A binder for this site has to cover greasy strand residues while coping with several lysines around them and a polar loop that offers both a negative charge and an amide. The target is 2-C-methyl-D-erythritol 2,4-cyclodiphosphate synthase from Spiroplasma, an enzyme of isoprenoid precursor synthesis, and the binder is a nanobody. Structures and outcomes here are a structure prediction model's expectations, not measurements, and real binding may differ.

Target sequence: MFRIGFSKDRHILTLGKGLTLGAVNVPSVFKAKAYSDGDVLLHAICESLYGAMGMDDLGTYFNKNTKPKGFSSTEIVEDVLKNLKEKEYKIENIDTLIVLDKPNLKEYKSTIKESVCNLFNLKLEQVSIKATTSEYTNENILDVFSNVLISKGE
Starting binder sequence: QVQLVESGGGLVQAGDSLRLSCAASGLRGWLNELGWFRQAPGREREFVASITTSWGWTYGTDSVKGRFAISRDNAKNTMYLQMNSLKPEDTAVYYCAAMVGPKKLTHLAYWGQGTQVTVSS

In silico complex, binder last:
Amino acid sequence: MFRIGFSKDRHILTLGKGLTLGAVNVPSVFKAKAYSDGDVLLHAICESLYGAMGMDDLGTYFNKNTKPKGFSSTEIVEDVLKNLKEKEYKIENIDTLIVLDKPNLKEYKSTIKESVCNLFNLKLEQVSIKATTSEYTNENILDVFSNVLISKGE
Amino acid sequence: QVQLVESGGGLVQAGDSLRLSCAASGLRGWLNELGWFRQAPGREREFVASITTSWGWTYGTDSVKGRFAISRDNAKNTMYLQMNSLKPEDTAVYYCAAMVGPKKLTHLAYWGQGTQVTVSS
């Protein structure tokens, strides 16, 4: 049996010491404005996995009442993995698209892919980290789209 | 056209203070945030400090915490970086940045040309 999940996560960029994407530091003059550590990629992936499991959105479980400001987005990953195990799902693949005008992610995509694979215990061929620009129409915005496929049983 | 002009750089001894200024002109729309970055030879540009315009919240990188203070003079459209207890590792070109856009938090970063700060031991 197969299930799909989808999400889109957007964060405003402000001046800062860099971006965190898939638990990888990407040098930038921006940071993502967020209550968490601002890892928009992990947020999108985890939210799409909650969706595939028929659960609520990320904010239902991770908010000011349950987590301190600046908490690591890897804590969300841990909760997602726990739920997948309890419901006997496995992840088949994760397909993501990062829309970011600056910086160019060409040099970071392979490191981000490896990090995501390690965090979710997946093979490299199960994860795609794609990047494109907004054609410079939204330079202060970081968007991530995530599609996932999960399976139960064979 | 948005223009940012830094001043106040120079050569100083370790332990000295400097005050950098950034004068902004040609601002059209919402000025949301002002900040300082620095770039040492052979290194990538790194964040130093920033200040928001609506509430005056300041942020700073750990390596300058307690030594550098960012402030702003609304009447002169000028931002300042007070740098105290300077160390040789603070040697860099310092750039000011402004986030300006047509709406609050929908903005582009504009950059000055930089001012050199050199701290000898």
């Amino acid at each position: 049996m197969f299930r799909i999940g989808f999400s889109k996560d957007r964060h405003i960029l402000t001046l800062g010491k860099g971006l965190t994407l898939g638990a990888v530091n990407v040098p930038s003059v921006f940071k993502a404005k967020a209550y968490s550590d601002g890892d928009v990629l992990l947020h999108a992936i985890c939210e799409s996995l909650y969706g595939a499991m028929g659960m609520d959105d990320l904010g239902t479980y991770f908010n000011k009442n349950t987590k301190p400001k600046g908490f690591s987005s890897t804590e969300i990953v841990e909760d997602v993995l726990k739920n997948l195990k309890e419901k006997e799902y496995k992840i088949e693949n994760i397909d993501t698209l990062i829309v970011l005008d600056k910086p160019n992610l060409k040099e970071y995509k392979s490191t981000i892919k490896e990090s995501v694979c390690n965090l979710f215990n997946l093979k490299l061929e199960q994860v795609s980290i794609k990047a494109t620009t907004s054609e410079y129409t939204n330079e202060n915005i970081l968007d991530v789209f995530s599609n996932v496929l999960i399976s139960k049983g064979e | 056209q948005v223009q940012l002009v830094e001043s106040g750089g120079g050569l100083v001894q370790a332990g000295d203070s400097l005050r950098l200024s950034c004068a902004a002109s040609g601002l059209r729309g919402w000025l949301n945030e002002l900040g300082w970055f620095r770039q040492a030879p052979g290194r990538e540009r790194e964040f130093v400090a920033s200040i928001t315009t609506s509430w005056g919240w300041t942020y700073g990188t750990d390596s300058v915490k307690g030594r550098f203070a960012i402030s702003r003079d609304n009447a002169k459209n000028t931002m300042y970086l007070q740098m105290n207890s300077l160390k040789p590792e603070d040697t860099a070109v310092y750039y000011c940045a402004a986030m300006v856009g047509p709406k609050k938090l929908t903005h582009l970063a504009y950059w000055g040309q930089g001012t050199q700060v050199t701290v000898s031991s």

Residues are numbered sequentially along each chain as shown, not by an antibody scheme. On the target, Leu13, Leu15, Val29 and Phe30 supplied the nonpolar surface, Lys17, Lys31, Lys33 and Lys69 the positive charge, and Glu139 and Asn140 the polar loop. In the starting model, the binder's Glu33 hydrogen-bonded through its side chain to the backbone of target Leu15. Met99 covered Leu15 and Phe30, Ala109 lay on Phe30, Leu108 met Glu139, and framework residues Phe37, Phe47 and Trp111 added nonpolar contact.

## Variant 1: positions 33, 59, 107 and 109

This variant carried valine in place of Glu33 (CDR1), tryptophan in place of Tyr59 (CDR2), and asparagine in place of His107 and methionine in place of Ala109 (both CDR3). It was predicted to bind the target less tightly than the starting design, which remained the best design so far. Glu33 had bonded to the backbone of Leu15 and Ala109 had touched Phe30, while Tyr59 and His107 had made only slight contact. The model did not settle on a reliable pose for the new side chains. Valine cannot make Glu33's hydrogen bond, which may have contributed, but four substitutions came together.

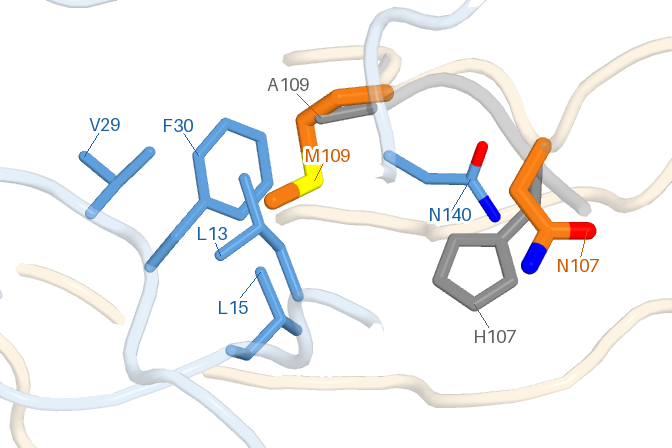
His107 to asparagine and Ala109 to methionine, with target residues including Leu13, Phe30 and Asn140; old side chains are gray, new ones orange and the target's residues blue. Dashes in these pictures mark polar contacts in a single prediction; only those that persist from model to model count as bonds in the text.

## Variant 2: positions 35, 99, 108 and 109

Here threonine took the place of Gly35 (CDR1), and in CDR3 valine replaced Met99, serine replaced Leu108 and proline replaced Ala109. Against the target, this form was predicted to perform worse than the best design so far, so none of it was kept. Met99 had covered Leu15 and Phe30, Leu108 had rested on Glu139, and Gly35 had only grazed Leu15. The variant's own contacts could not be read with confidence. Valine and serine are smaller than the residues they replaced, so lost nonpolar cover is a plausible, unproven reason.

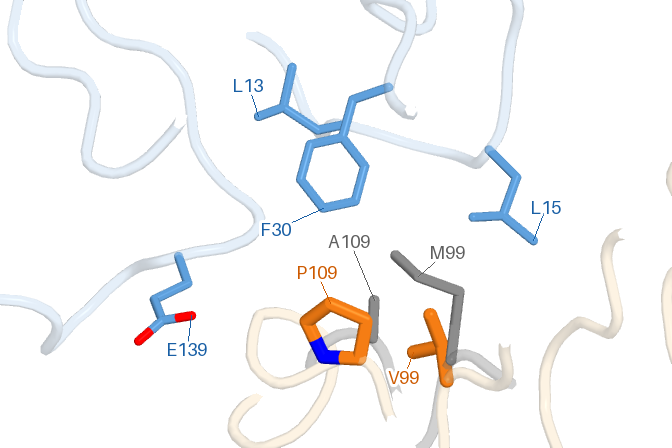
Met99 to valine and Ala109 to proline, with target residues Leu13, Leu15, Phe30 and Glu139.

## Variant 3: positions 35 and 108

Two lysines were introduced, in place of Gly35 in CDR1 and Leu108 in CDR3. It would seem from the prediction that this pair left affinity for the target lower, and the best design so far stood. Gly35 had sat lightly against Leu15, and Leu108 against Glu139. Lysine at 108 could in principle attract Glu139, yet no dependable pose showed it doing so. A long charged chain at 35, beside nonpolar Leu15, was perhaps the greater burden, though the two were not separated.

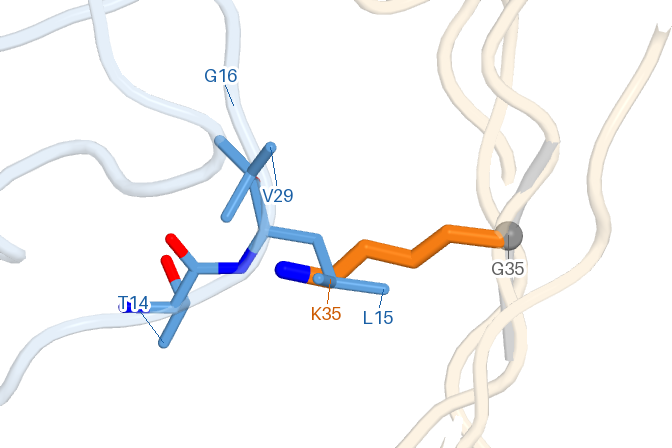
Gly35 to lysine, with target residues Thr14, Leu15, Gly16 and Val29.

## Variant 4: positions 50, 59, 106 and 108

The substitutions were isoleucine in place of Ser50 and leucine in place of Tyr59 in CDR2, with aspartate in place of Thr106 and histidine in place of Leu108 in CDR3. The prediction: a worse binder, and no change to the best design so far. Ser50 had touched Leu15 and Leu108 had touched Glu139; Tyr59 and Thr106 had brushed Lys31 and Asn140. The new contacts were left unresolved. Isoleucine is bulkier than serine and may have crowded Leu15, but the contacts cannot apportion the loss.

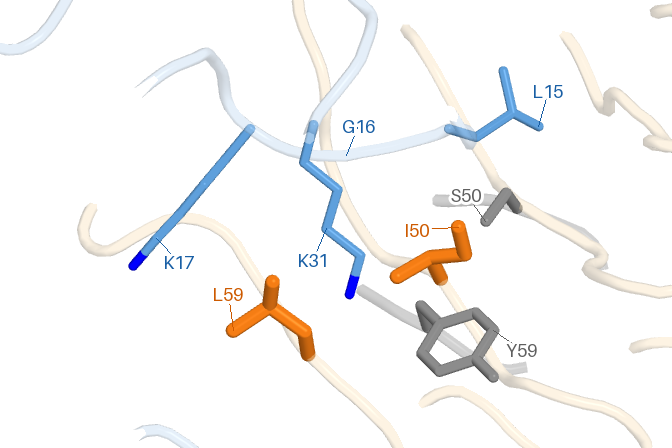
Ser50 to isoleucine and Tyr59 to leucine, with target residues Leu15, Gly16, Lys17 and Lys31.

## Variant 5: positions 34 and 35

In CDR1, isoleucine stood in place of Leu34 and aspartate in place of Gly35. Set against the best design so far, the variant was predicted to bind more weakly, and it was dropped. Both original residues had made only marginal contact with Leu15, and the model gave no trustworthy placement for their replacements. Isoleucine is close to leucine in size and character, so the charged, larger aspartate beside a nonpolar residue is the likelier culprit, though that is an inference.

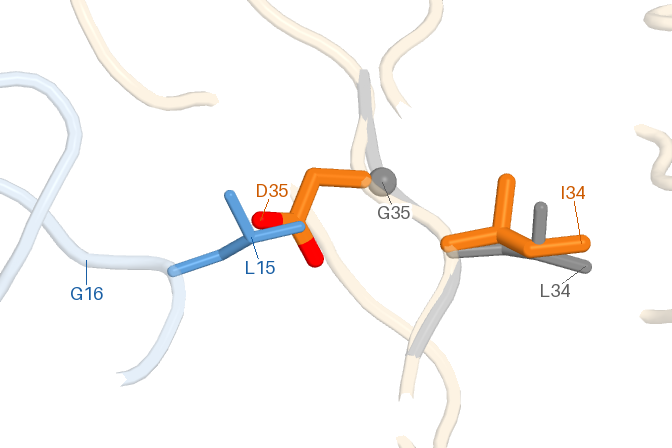
Gly35 to aspartate and Leu34 to isoleucine, with target residues Leu15 and Gly16.

## Variant 6: position 105

This was a single substitution, glycine in place of Leu105 in CDR3. Taken alone, it may well bind the target much more tightly than the best design so far, by the model's estimate, and it was carried forward. Leu105 had used its backbone, not its side chain, to hydrogen-bond to Asn140, and Gly105 kept that bond. Nearby, Thr106 gained a hydrogen bond to Asn138 and His107 one to Asn140. Glycine's small size may have let the loop settle closer.

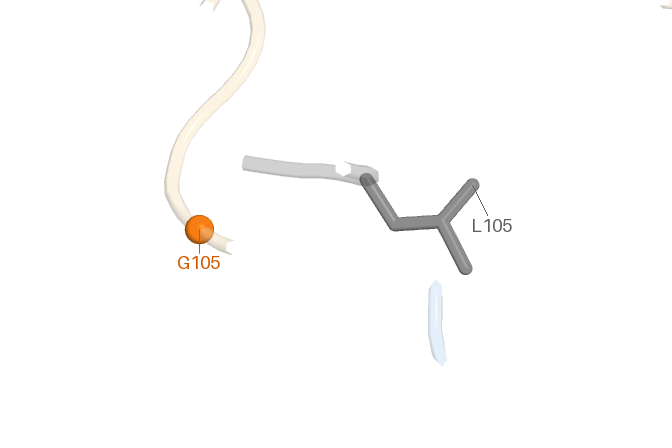
Leu105 to glycine, with no target residue close enough to be drawn.

## Variant 7: position 33

Histidine was placed alone in place of Glu33 in CDR1. This variant was predicted to bind the target far less tightly than the best design so far, and Glu33 stayed. Glu33 had touched Leu15 and hydrogen-bonded to its backbone; the model found no reliable arrangement for histidine. Histidine is also polar, so polarity alone was evidently not enough. Its bulky ring may have fitted poorly here.

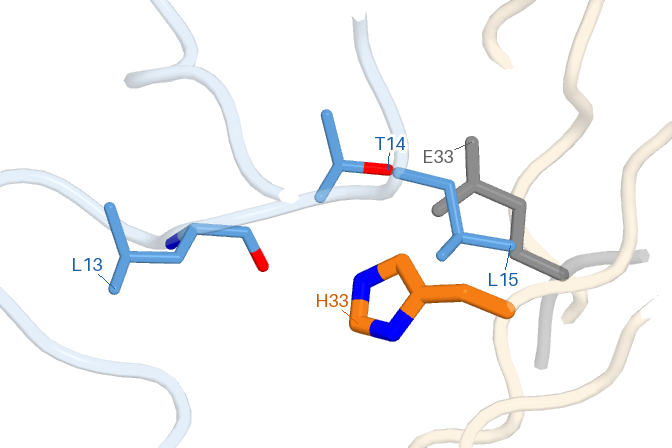
Glu33 to histidine, with target residues Leu13, Thr14 and Leu15.

## Variant 8: positions 107 and 109

Alanine replaced His107 and valine replaced Ala109, both in CDR3. Against the target, this form was predicted to perform better than the best design so far, and both substitutions were carried forward. It gave up a good deal: His107's hydrogen bonds to Asn140, Gly105's backbone bond to the same residue, and Thr106's contacts with Asn138. In exchange, Met99 reached Thr14, Pro102 met Asn140 and Leu108 met Phe30, while Val109 stayed on Phe30. Valine's larger nonpolar surface may have helped there, but neither substitution was tested alone.

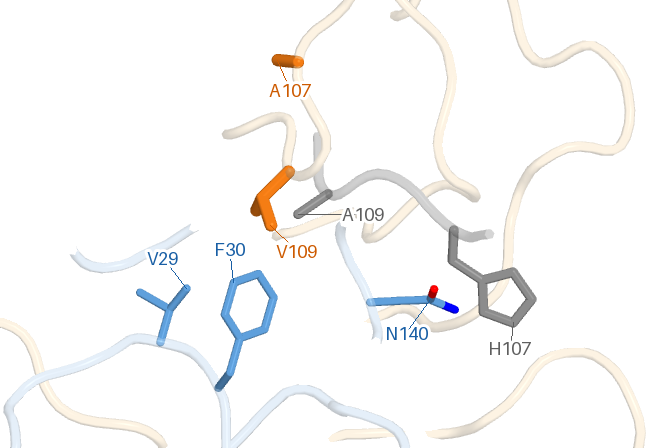
Ala109 to valine and His107 to alanine, with target residues Val29, Phe30 and Asn140.

## Variant 9: positions 33, 34, 57 and 102

Leucine replaced Glu33 and phenylalanine replaced Leu34 in CDR1, aspartate replaced Trp57 in CDR2, and histidine replaced Pro102 in CDR3. It would seem, on the prediction, that these left affinity much lower, and the best design so far was unchanged. Glu33 had touched Thr14 and Leu15 and bonded to the latter's backbone; Pro102 had lain on Asn140; Leu34 and Trp57 had contributed little. The new pose was uncertain. Leucine cannot replace Glu33's hydrogen bond, one possible cause among four.

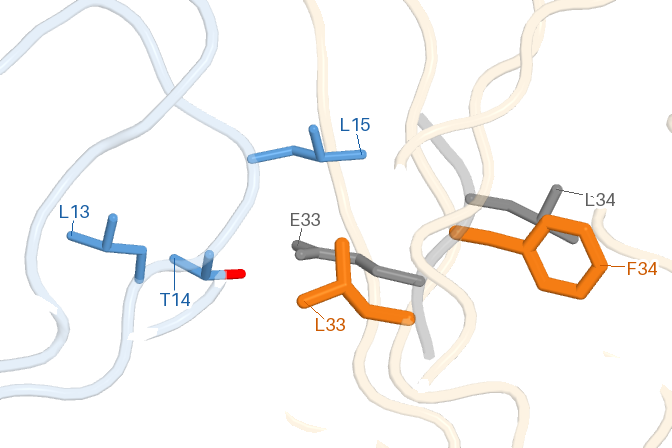
Glu33 to leucine and Leu34 to phenylalanine, with target residues Leu13, Thr14 and Leu15.

## Variant 10: positions 59 and 97

Phenylalanine stood in place of Tyr59 in CDR2, and glutamine in place of Ala97 in CDR3. The prediction: a much worse binder, so neither was kept. Tyr59 had lain against Lys31, and Ala97 had just met Leu15. No firm contacts could be assigned afterwards. Phenylalanine lacks tyrosine's hydroxyl, and glutamine brings bulk and polarity near a nonpolar residue; either could have hurt, and the pair does not say which.

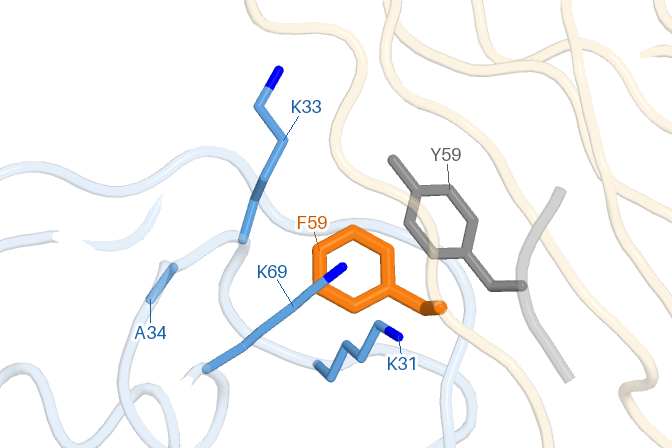
Tyr59 to phenylalanine, with target residues Lys31, Lys33, Ala34 and Lys69.

## Variant 11: positions 99 and 109

In CDR3, histidine replaced Met99 and leucine replaced Val109. Compared with the best design so far, the variant was predicted to bind more weakly, and it was set aside. This pose could be read. His99 kept Leu15 and Phe30 and gained a hydrogen bond to Asn140, but lost Met99's contact with Thr14. Leu109 moved from Phe30 to Val29, and Leu108 lost both Phe30 and Glu139, although Ala107 gained a backbone hydrogen bond to Glu139. The new polar bonds apparently did not repay the lost nonpolar cover.

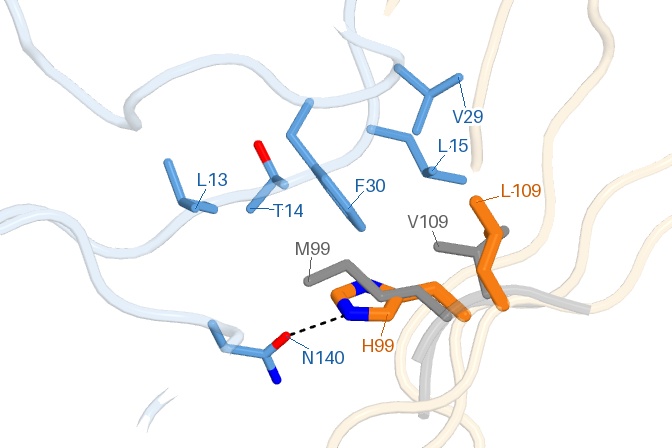
Met99 to histidine and Val109 to leucine, with target residues including Thr14, Val29, Phe30 and Asn140.

## Variant 12: positions 33, 34, 59 and 108

Tyrosine replaced both Glu33 and Leu34 in CDR1, leucine replaced Tyr59 in CDR2, and phenylalanine replaced Leu108 in CDR3. Taken together, they may well bind the target far less tightly than the best design so far, by prediction, and they were not kept. At stake were Glu33's bond to the Leu15 backbone, Tyr59's contact with Lys31 and Leu108's contacts with Phe30 and Glu139. None could be traced reliably afterwards. Two large rings side by side in CDR1 may have been too bulky, though the contacts do not prove it.

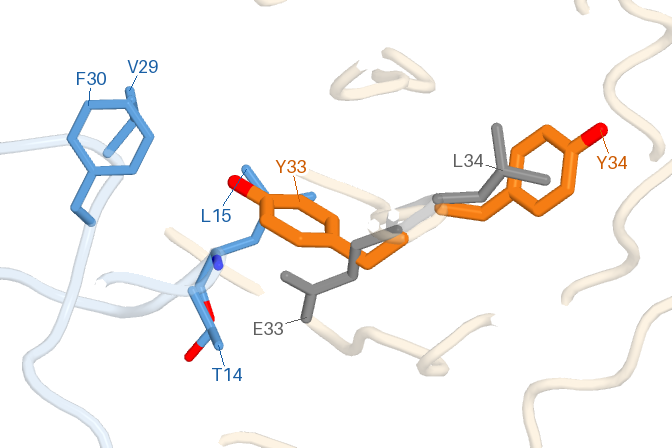
Glu33 and Leu34 to tyrosine, with target residues Thr14, Leu15, Val29 and Phe30.

## Variant 13: positions 33, 52, 55 and 99

Serine replaced Glu33 in CDR1, valine replaced Thr52 and aspartate replaced Trp55 in CDR2, and phenylalanine replaced Met99 in CDR3. This variant was predicted to bind the target more tightly than the best design so far, and all four were carried forward. Ser33 kept the hydrogen bond to the Leu15 backbone. Val52 and Asp55, where the earlier residues had no steady contact, now met Thr14 and Lys33, with Asp55 forming a salt bridge to that lysine. Phe99 covered Leu13, Thr14, Leu15, Phe30 and Asn140. The binder also shifted: Asn32 and Ser50 gained side-chain hydrogen bonds to the backbones of Leu13 and Leu15, and Trp57 reached Tyr35, while Leu108 lost its contacts. Opposite charge and a broad aromatic ring suit these neighbors, but the credit cannot be divided.

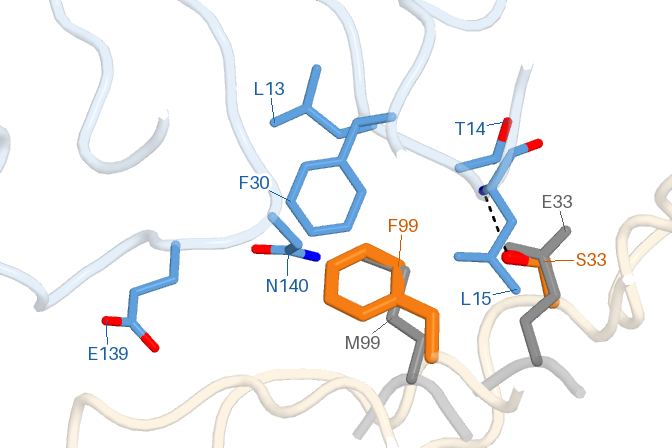
Met99 to phenylalanine and Glu33 to serine, with target residues including Leu13, Leu15, Phe30 and Asn140.

## Variant 14: positions 35 and 99

Isoleucine replaced Gly35 in CDR1, and methionine returned in place of Phe99 in CDR3. Against the target, this form was predicted to perform far worse than the best design so far, which was retained. Phe99 had spanned five target residues, whereas Gly35 had barely met Leu15. The model offered no secure pose. Isoleucine's bulk at a glycine position and the loss of the aromatic ring are both plausible causes, left unseparated.

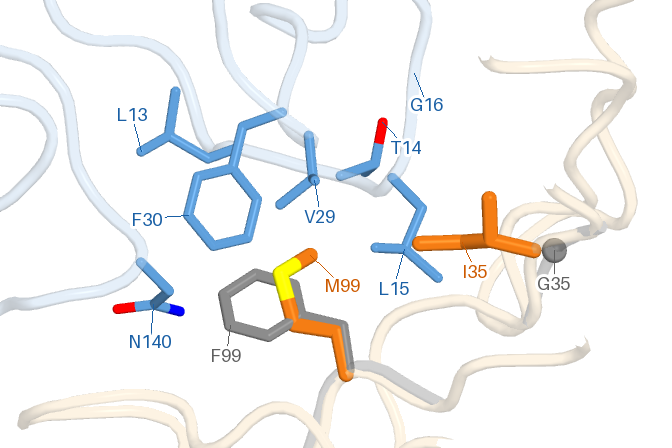
Phe99 to methionine and Gly35 to isoleucine, with target residues including Leu13, Leu15, Phe30 and Asn140.

## Variant 15: position 104

Glycine replaced Lys104 in CDR3, alone. It would seem that this left predicted affinity about where it was, and Lys104 was retained. Neither residue made steady contact with the target, which fits the lack of effect.

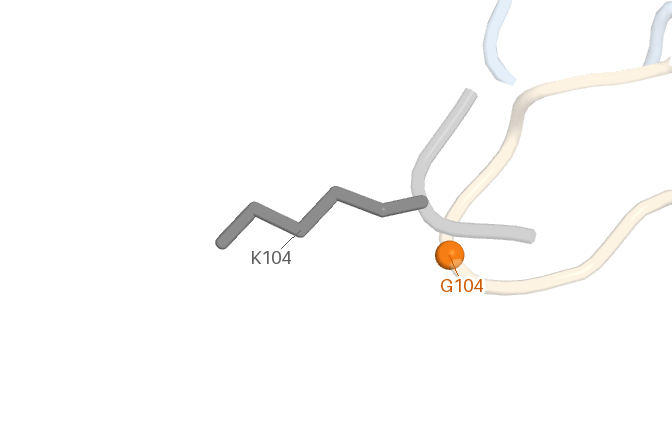
Lys104 to glycine, with no target residue close enough to be drawn.

## Variant 16: positions 52 and 107

Alanine replaced Val52 in CDR2, and lysine replaced Ala107 in CDR3. The prediction: a far worse binder, and the substitutions were not kept. Val52 had covered Thr14 and Lys33; Ala107 had touched Glu139 and hydrogen-bonded to it through its backbone. Lysine's charge should suit Glu139, but no dependable pose bore that out. Alanine's smaller side chain may have uncovered Thr14, although the pair leaves this open.

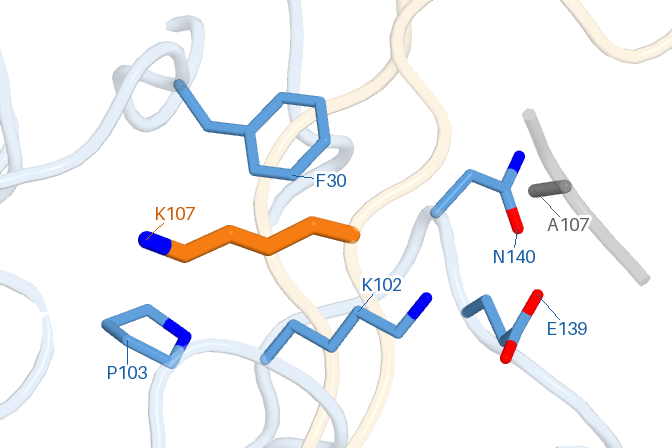
Ala107 to lysine, with target residues including Phe30, Glu139 and Asn140.

## The final design and what the target wants

The best design overall was the one from variant 13, with Ser33, Val52, Asp55, Phe99, Gly105, Ala107 and Val109. It was predicted to bind far more tightly than the starting design, through a confidently modelled interface.

Final binder sequence: QVQLVESGGGLVQAGDSLRLSCAASGLRGWLNSLGWFRQAPGREREFVASIVTSDGWTYGTDSVKGRFAISRDNAKNTMYLQMNSLKPEDTAVYYCAAFVGPKKGTALVYWGQGTQVTVSS

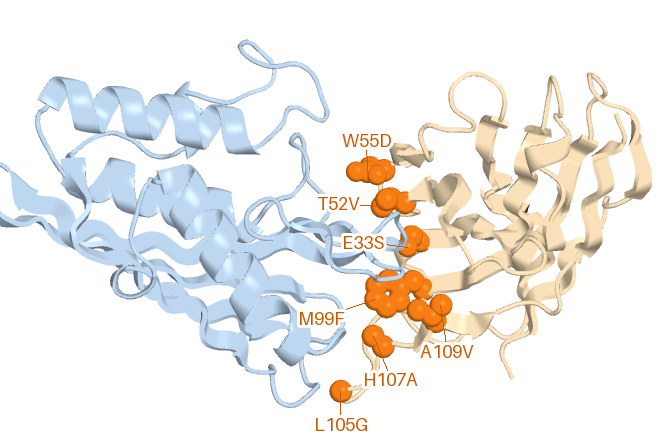
The whole final complex, with the target pale blue, the binder pale orange and the side chains that differ from the start shown as orange spheres.

The predictions favor a nonpolar center with polar contacts around it. Position 99 wants a broad nonpolar side chain over Leu13, Leu15 and Phe30: phenylalanine sat in the best design, and methionine served before it, while valine and histidine appeared only in weaker variants. Position 109 favors valine on Phe30; methionine, proline and leucine did not advance, though none was tested alone.

Position 33 favors a side chain that can hydrogen-bond to the Leu15 backbone without much bulk. Glutamate and serine both did so, histidine alone was predicted to be much worse, and valine, leucine and tyrosine fell in losing combinations. In CDR2, Val52 over Thr14, Asp55 facing Lys33 and Tyr59 against Lys31 are worth keeping, with the caution that their effects were never isolated.

Glycine at 105 has the clearest support, having been tested alone. Gly35 is best left small, since threonine, lysine, aspartate and isoleucine all came with losses, always in company. Alanine at 107 is favored over lysine, however inviting Glu139 looks. Position 104 appears free to vary, at least to glycine. Above all, the predictions advise against trading nonpolar cover for a new polar bond, and against adding bulk where CDR1 meets Leu15.